Acb1 is a bacteriophage protein that counters the bacterial CBASS defence system by cleaving its cyclic nucleotide signals. The site considered here combined exposed strand residues, neighbouring loops and the target's C-terminal tail, and the binder was a nanobody. All structures and outcomes below were computed predictions, and none was measured in an assay.

Target sequence: MHKQQNNGTYAAVKFTAATLDMLQDMQRELQLFEPVPRDKLHSTICFSRVNIPYAAINESRFIGTTGELEIFEHNGKRALVLLLESDYLKERHKYSRILGATYDFDEYRPHITLAYDIGARAKPGYHTRGLPVEISHEYSEDLDLNWKP

Starting nanobody, numbered sequentially rather than by an antibody scheme: QVQLVESGGGSVQAGGSLRLSCVASGDTSSLQIYGWFRQAPGKEREGVAALFDSERATYYADSVKGRFTVSLDNAKNTVYLQMNSLKPEDTALYYCAAQKLDKPRSISVSSFDYWGQGTQVTVSA

The predicted pose of the binder on its target:
């Protein structure tokens, strides 16, 4: 009989070495316990529960600047994130929505997760705004939402 | 590098509730998805719930949607499965599972790298 496949779409950006260096300097200055590793630093554009024909842009570019630190709380986890001031990321997220992407939250807030959980620690008061952010490229991949292969 | 240990199973009458716990130890920062699976006698292991850690998204099997809730307490490195309105067909050995960051995101049973030993849930009519 017909077999239904459940696939979603993931899209994100990777950063240039210079931007990764800046982010790691920031992680060190913040004295984060278990910071997100260099090769896992990213910013998500799209996490869609339905598959869309997302065309990733394979170009290096400046996308904006760093913003404030924030804490994103979900399911008992207090992630420390660096907000990004990026019209580029907002427009790429909007592009995905026009293609029919779903989004689980009310508002898309471009960001980089610096630490997955800071526990009960207060948000650091370190000044993080205004540093240039350069990506090396976007990438996209399928999300496999089928319990069985 | 990662060990998962389930607890909280037991026997309950239909309509009751149980909360399963799964304590993760080791290199838990390398994980991207936690999953709950179950296997009833004579049946294949089936997916129940998944939690995408970084995106904070959850996904449920249709048979448990609205009754079960998966959550994560990072301070305790513990994944929970809250099971409400239990039915006899929920009787199974329940497994906690986790997927490493080193691959595309998948909730398929074959994509999970680490597994617990299971905890038995028995629901009587």
């Amino acid at each position: 009989m017909h077999k239904q496949q459940n696939n979603g779409t993931y899209a994100a950006v990777k950063f240039t070495a210079a931007t990764l260096d800046m982010l790691q300097d920031m992680q060190r200055e913040l004295q984060l316990f278990e910071p997100v590793p260099r090769d896992k630093l990213h910013s998500t554009i799209c996490f869609s529960r339905v598959n869309i024909p997302y065309a990733a842009i394979n170009e290096s570019r400046f996308i904006g600047t760093t913003g404030e630190l924030e804490i994103f709380e979900h399911n008992g986890k207090r992630a420390l994130v660096l907000l990004l001031e990026s019209d580029y990321l907002k427009e790429r997220h909007k592009y995905s929505r026009i293609l029919g992407a779903t989004y689980d939250f009310d508002e898309y807030r471009p960001h980089i997760t610096l630490a997955y959980d800071i526990g009960a620690r207060a948000k650091p008061g370190y000044h993080t705004r205004g540093l240039p952010v350069e990506i090396s490229h976007e990438y996209s991949e399928d999300l496999d939402l089928n319990w069985k292969p | 590098q990662v060990q998962l240990v389930e607890s909280g199973g037991g026997s309950v009458q239909a309509g009751g509730s149980l909360r399963l716990s799964c304590v993760a130890s080791g290199d838990t920062s390398s994980l991207q998805i936690y999953g709950w699976f179950r296997q009833a006698p004579g049946k294949e292991r089936e997916g129940v719930a998944a939690l995408f850690d970084s995106e904070r998204a959850t996904y449920y099997a249709d048979s448990v949607k609205g009754r079960f809730t998966v959550s994560l307490d990072n301070a305790k490195n513990t994944v929970y499965l809250q099971m409400n309105s239990l039915k006899p067909e929920d009787t199974a050995l329940y497994y906690c599972a986790a997927q490493k960051l080193d691959k595309p995101r998948s909730i398929s049973v074959s994509s999970f790298d680490y597994w617990g030993q299971g905890t038995q849930v028995t629901v009587s009519a």

At the start, the nanobody's CDR3 loop formed backbone hydrogen bonds along the target's tail, from Asp144 to Trp147. Binder residues Phe37, Ala50, Tyr59 and Ile107 surrounded that tryptophan, while CDR2 also reached target Phe47, His74 and Lys77. Each nanobody mutant was made from, and compared with, the best design so far.

S54E/A57I/L101S came out ahead in the prediction and was carried forward. In CDR2, Ile57 kept alanine's contact with target Phe47 and extended to Asp104, while Glu54 only grazed target His42, Thr113 and Tyr116. In CDR3, Ser101 gave up leucine's packing against target Lys40 but kept the backbone hydrogen bond. Isoleucine may have filled the space better, though its contribution was not isolated.

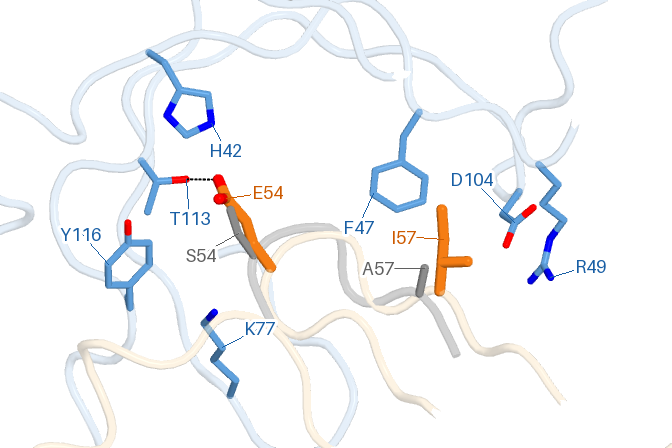
A57I and S54E near target His42, Phe47, Asp104 and Tyr116, with old side chains gray, new ones orange and target residues blue. Only one of the repeated predictions is pictured each time, with dashes for its possible hydrogen bonds; the text follows the consensus of the predictions, so the two can differ.

R56K/Y59S/I107F ranked worse. Binder Tyr59 had hydrogen-bonded to target Asn6 and lain against Leu145 and Trp147, whereas serine hardly reached the target. Lys56 and Phe107 kept their predecessors' contacts, but binder Phe37 left target Trp147, and binder Ser108 and Val109 lost their backbone bonds to the tail, suggesting a looser fit there.

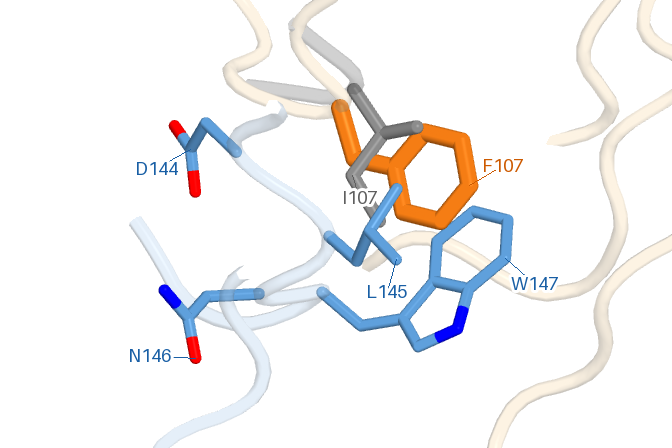
I107F beside target Asp144, Leu145, Asn146 and Trp147.

R56G/K103R ranked better, and both edits were kept. Gly56 shed most of arginine's contact with target His74, and binder Glu54 gained a backbone hydrogen bond to that histidine. Position 103 in CDR3 had no stable contact before or after. Glycine's flexibility may have let CDR2 settle, but either edit could have contributed.

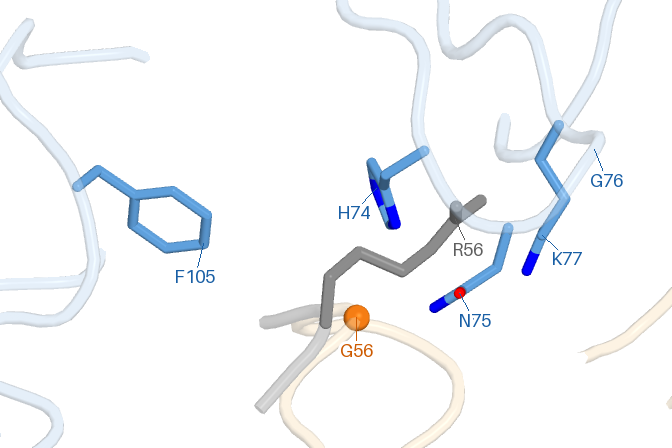
R56G near target His74, Asn75 and Lys77.

The mutant F52M/S110A fell behind in the prediction. The ring of CDR2's Phe52 had bridged target Phe47 and Leu145, while methionine reached only Phe47. Binder position 110 merely brushed target Pro149 either way, so the broken hydrophobic bridge seemed the likelier cause.

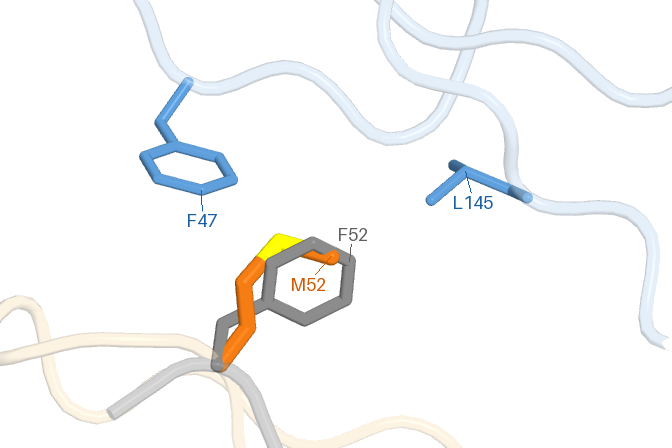
F52M with target Phe47 and Leu145.

With F52T/T58D, the design ranked worse. The small Thr52 also missed target Leu145, while Asp58 preserved a backbone hydrogen bond to target Arg49. Nearby contacts shifted, and binder Tyr59 came off target Trp147, so removing the ring may have disturbed more of CDR2.

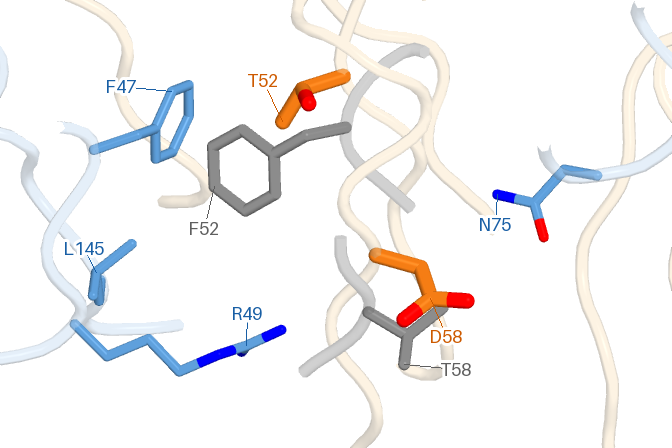
F52T and T58D with target Phe47, Arg49 and Leu145.

I57L/Y59T came out behind. Leu57 stayed on target Phe47 but exchanged Asp104 and Phe105 for Arg49. Thr59 retained target Trp147 while losing Leu145 and the hydrogen bond to Asn6, probably because threonine lacks tyrosine's reach. The salt bridge from binder Glu44 to target Lys148 also disappeared.

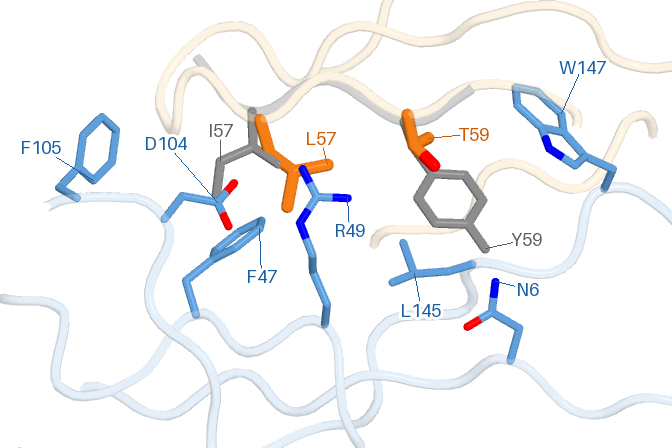
I57L and Y59T among target Asn6, Phe47, Phe105, Leu145 and Trp147.

The CDR3 mutant K100R/S101R ranked worse. Neither lysine nor arginine at position 100 engaged the target consistently, and Arg101 traded serine's faint touch on target Lys40 for contact with Tyr116. These contacts did not explain the decline.

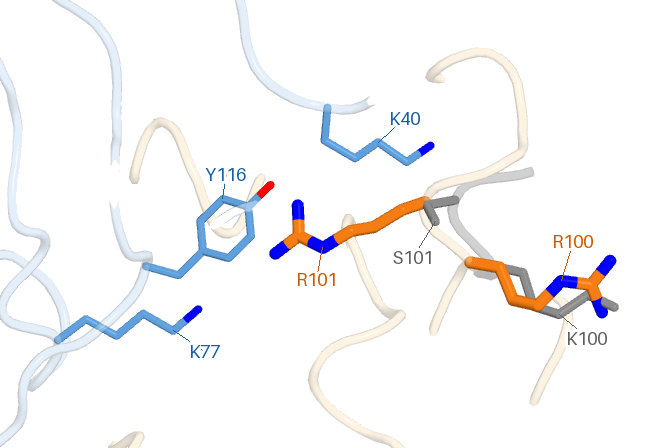
K100R and S101R near target Lys40, Lys77 and Tyr116.

S110G came out about level and was not kept. Serine's marginal contact with target Pro149 vanished, and binder Ser101 gained a hydrogen bond to target Lys40. The side chain at this CDR3 position apparently mattered little.

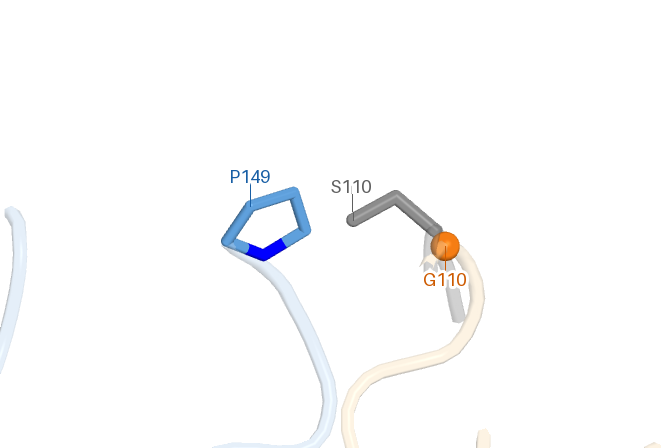
S110G beside target Pro149.

G56T/Y59L/S106K fell far behind in the prediction. Thr56 leaned on target His74, and binder Glu54 lost its backbone bond there. Leu59 held target Leu145 but neither Asn6 nor Trp147. In CDR3, Lys106 lost serine's hydrogen bond to target Asp144, forming no salt bridge despite the opposite charge. Any of these losses could have contributed.

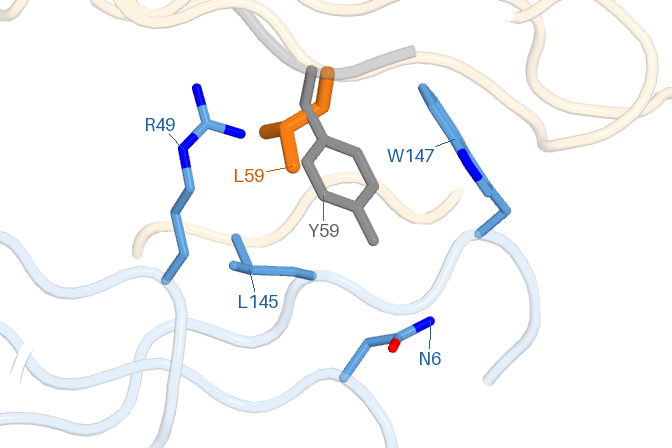
Y59L with target Asn6, Leu145 and Trp147.

F52T/I57L ranked worse. This time Leu57 matched isoleucine's contacts with target Phe47, Asp104 and Phe105, while Thr52 lost target Leu145 and only skimmed Phe47. That pointed to the missing aromatic ring, although the edits were not tested separately.

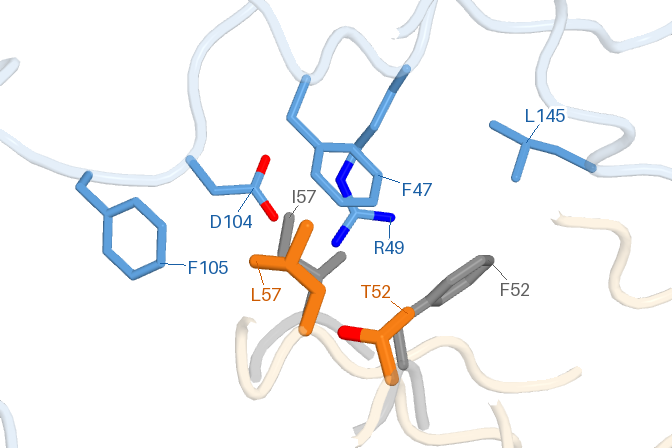
F52T and I57L with target Phe47, Asp104, Phe105 and Leu145.

D53W came out ahead in the prediction and joined the best design so far. In CDR2, Asp53 had formed a salt bridge with target Lys77. Tryptophan instead lay against both Lys77 and target Tyr116 and made a backbone hydrogen bond to the lysine, which binder Glu54 and Leu72 now also engaged. Lysine has a long hydrocarbon stem, and covering it with a broad ring plausibly offered more than an exposed charge pair.

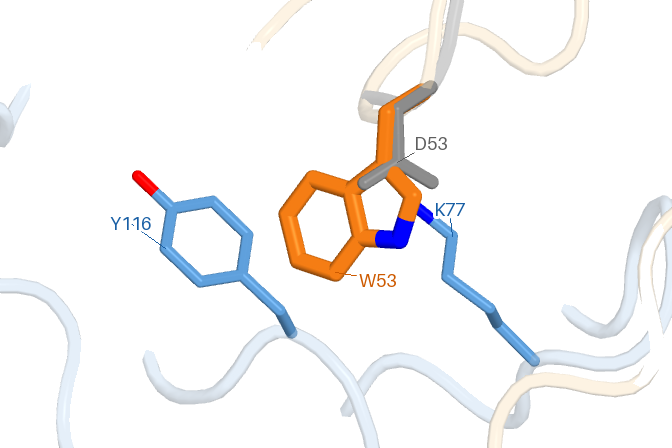
D53W with target Lys77 and Tyr116.

A50G/F52R/Y59D ranked far worse. The original CDR2 side chains had together covered target Phe47, Leu145 and Trp147. The mutant could not be placed reliably on the target, so its contacts were unknown. Replacing aromatic rings with charges beside a hydrophobic patch was a plausible cause.

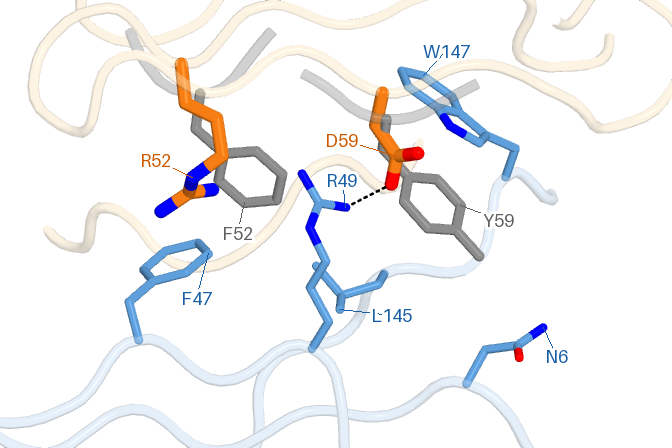
F52R and Y59D with target Phe47, Leu145 and Trp147.

The edit S106Y put the design far behind. Tyrosine still touched target Asp144 but lost serine's hydrogen bond to it. Both side chains carry a hydroxyl, yet tyrosine holds it much farther out. With CDR3 running so close to the tail, a short donor probably fitted best.

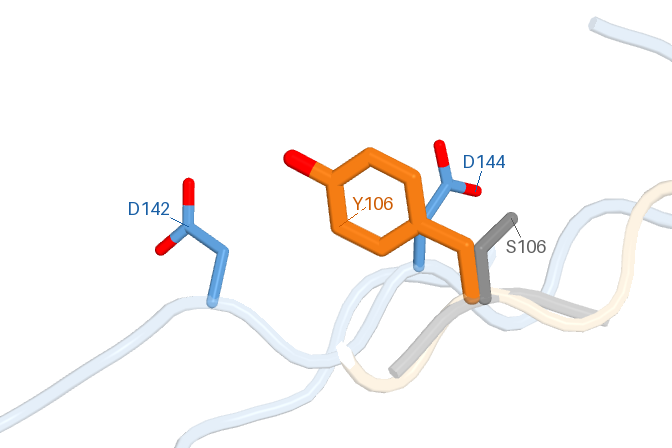
S106Y beside target Asp142 and Asp144.

The CDR2 mutant L51S/F52W/G56D ranked far worse. Ser51 lost leucine's contact with target Asn75, and Trp52 reached target Phe47 but not Leu145, so a bigger ring did not reproduce phenylalanine's fit. Asp56 gained contact with target His74 and a salt bridge to Lys77, which evidently did not compensate.

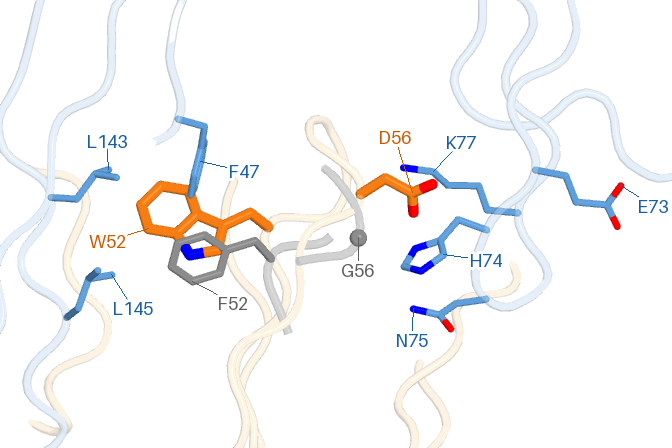
F52W and G56D among target Phe47, His74, Lys77 and Leu145.

L51P/S101Y came out far behind in the prediction. Tyr101 improved on serine's slight contact with target Lys40 and hydrogen-bonded to Asp39. Pro51, however, lost target Asn75, and binder Glu54 and Thr58 lost their backbone bonds to target Lys77 and Arg49. Proline restricts the backbone and may have distorted CDR2.

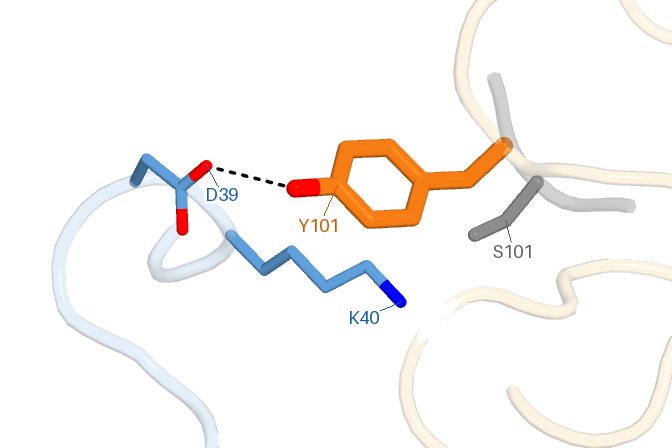
S101Y with target Asp39 and Lys40.

For E55W/G56N, the ranking was worse. Trp55 kept glutamate's contact with target Phe47 and added hydrogen bonds to Tyr10 and Thr44. Asn56 engaged target His74 and Asn75, which glycine had only brushed. Binder Leu72 left target Lys77, but the contacts gave no clear reason for the result.

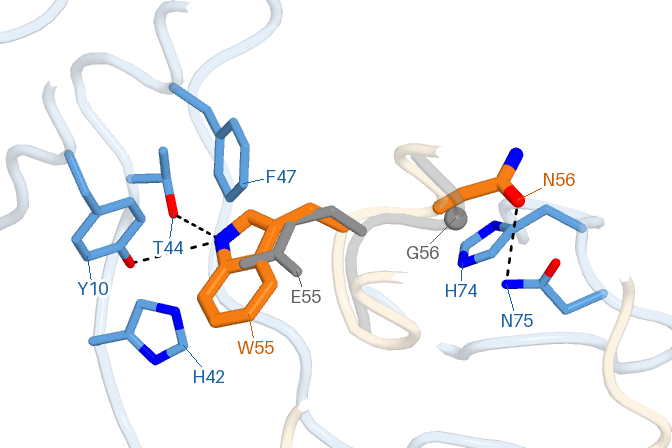
E55W and G56N among target Tyr10, Thr44, Phe47, His74 and Asn75.

S108N ranked about the same and was not adopted. Asn108 preserved CDR3's backbone pairing with target Asn146, added hydrogen bonds to the tail's backbone and reached target Lys148 and Pro149, while binder Ile107 lost contact with Asn146. New polar contacts may only have repaid the cost of displacing water.

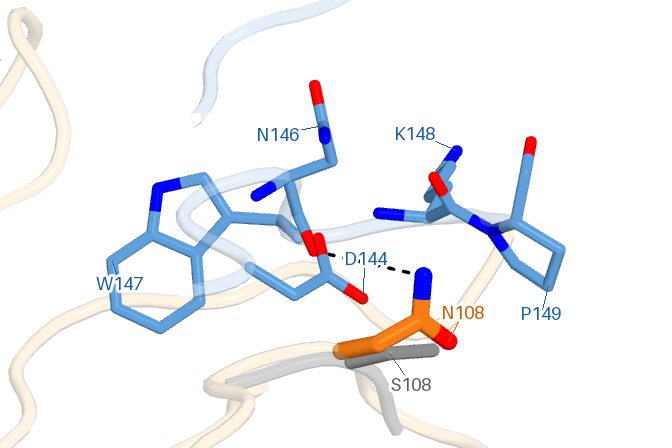
S108N beside target Asn146, Lys148 and Pro149.

The overall best design carried D53W/S54E/R56G/A57I/L101S/K103R. It ranked far better than the start, and its interface was predicted with confidence.

Final sequence: QVQLVESGGGSVQAGGSLRLSCVASGDTSSLQIYGWFRQAPGKEREGVAALFWEEGITYYADSVKGRFTVSLDNAKNTVYLQMNSLKPEDTALYYCAAQKSDRPRSISVSSFDYWGQGTQVTVSA

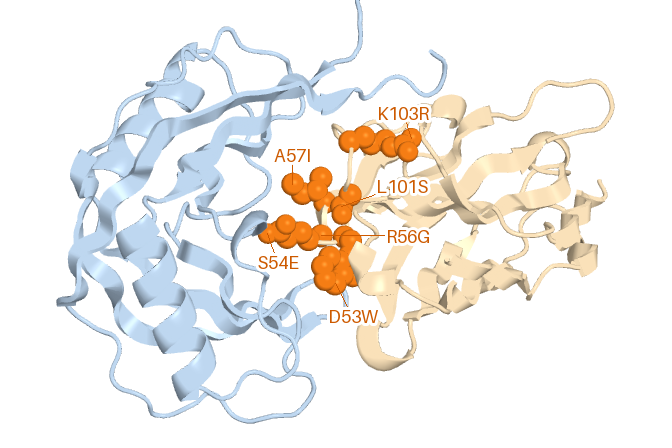
The whole final complex, with the target pale blue, the binder pale orange and side chains that differ from the start as orange spheres.

The predictions favored a binder that covered target Phe47, Leu145 and Trp147 while pairing its CDR3 backbone with the tail. On the binder, this meant phenylalanine at 52 to bridge the hydrophobic patch, tyrosine at 59 for its ring and hydroxyl, and a branched hydrophobic residue, isoleucine, at 57. Every mutant that replaced Phe52 or Tyr59 ranked lower, although each carried other edits too. Single edits gave the clearest preferences: tryptophan at 53 against target Lys77 and Tyr116, and a small hydrogen-bonding serine at 106 facing target Asp144. Combined edits more tentatively favored leucine at 51, glycine at 56 and serine at 101, while binder positions 108 and 110 tolerated the single changes tried.

The predictions argued against shrinking or charging the binder's aromatic residues at 52 and 59, adding bulk at 106, or disturbing the CDR2 backbone. Extra contacts alone were a poor guide to predicted binding, since several mutants gained them without ranking better.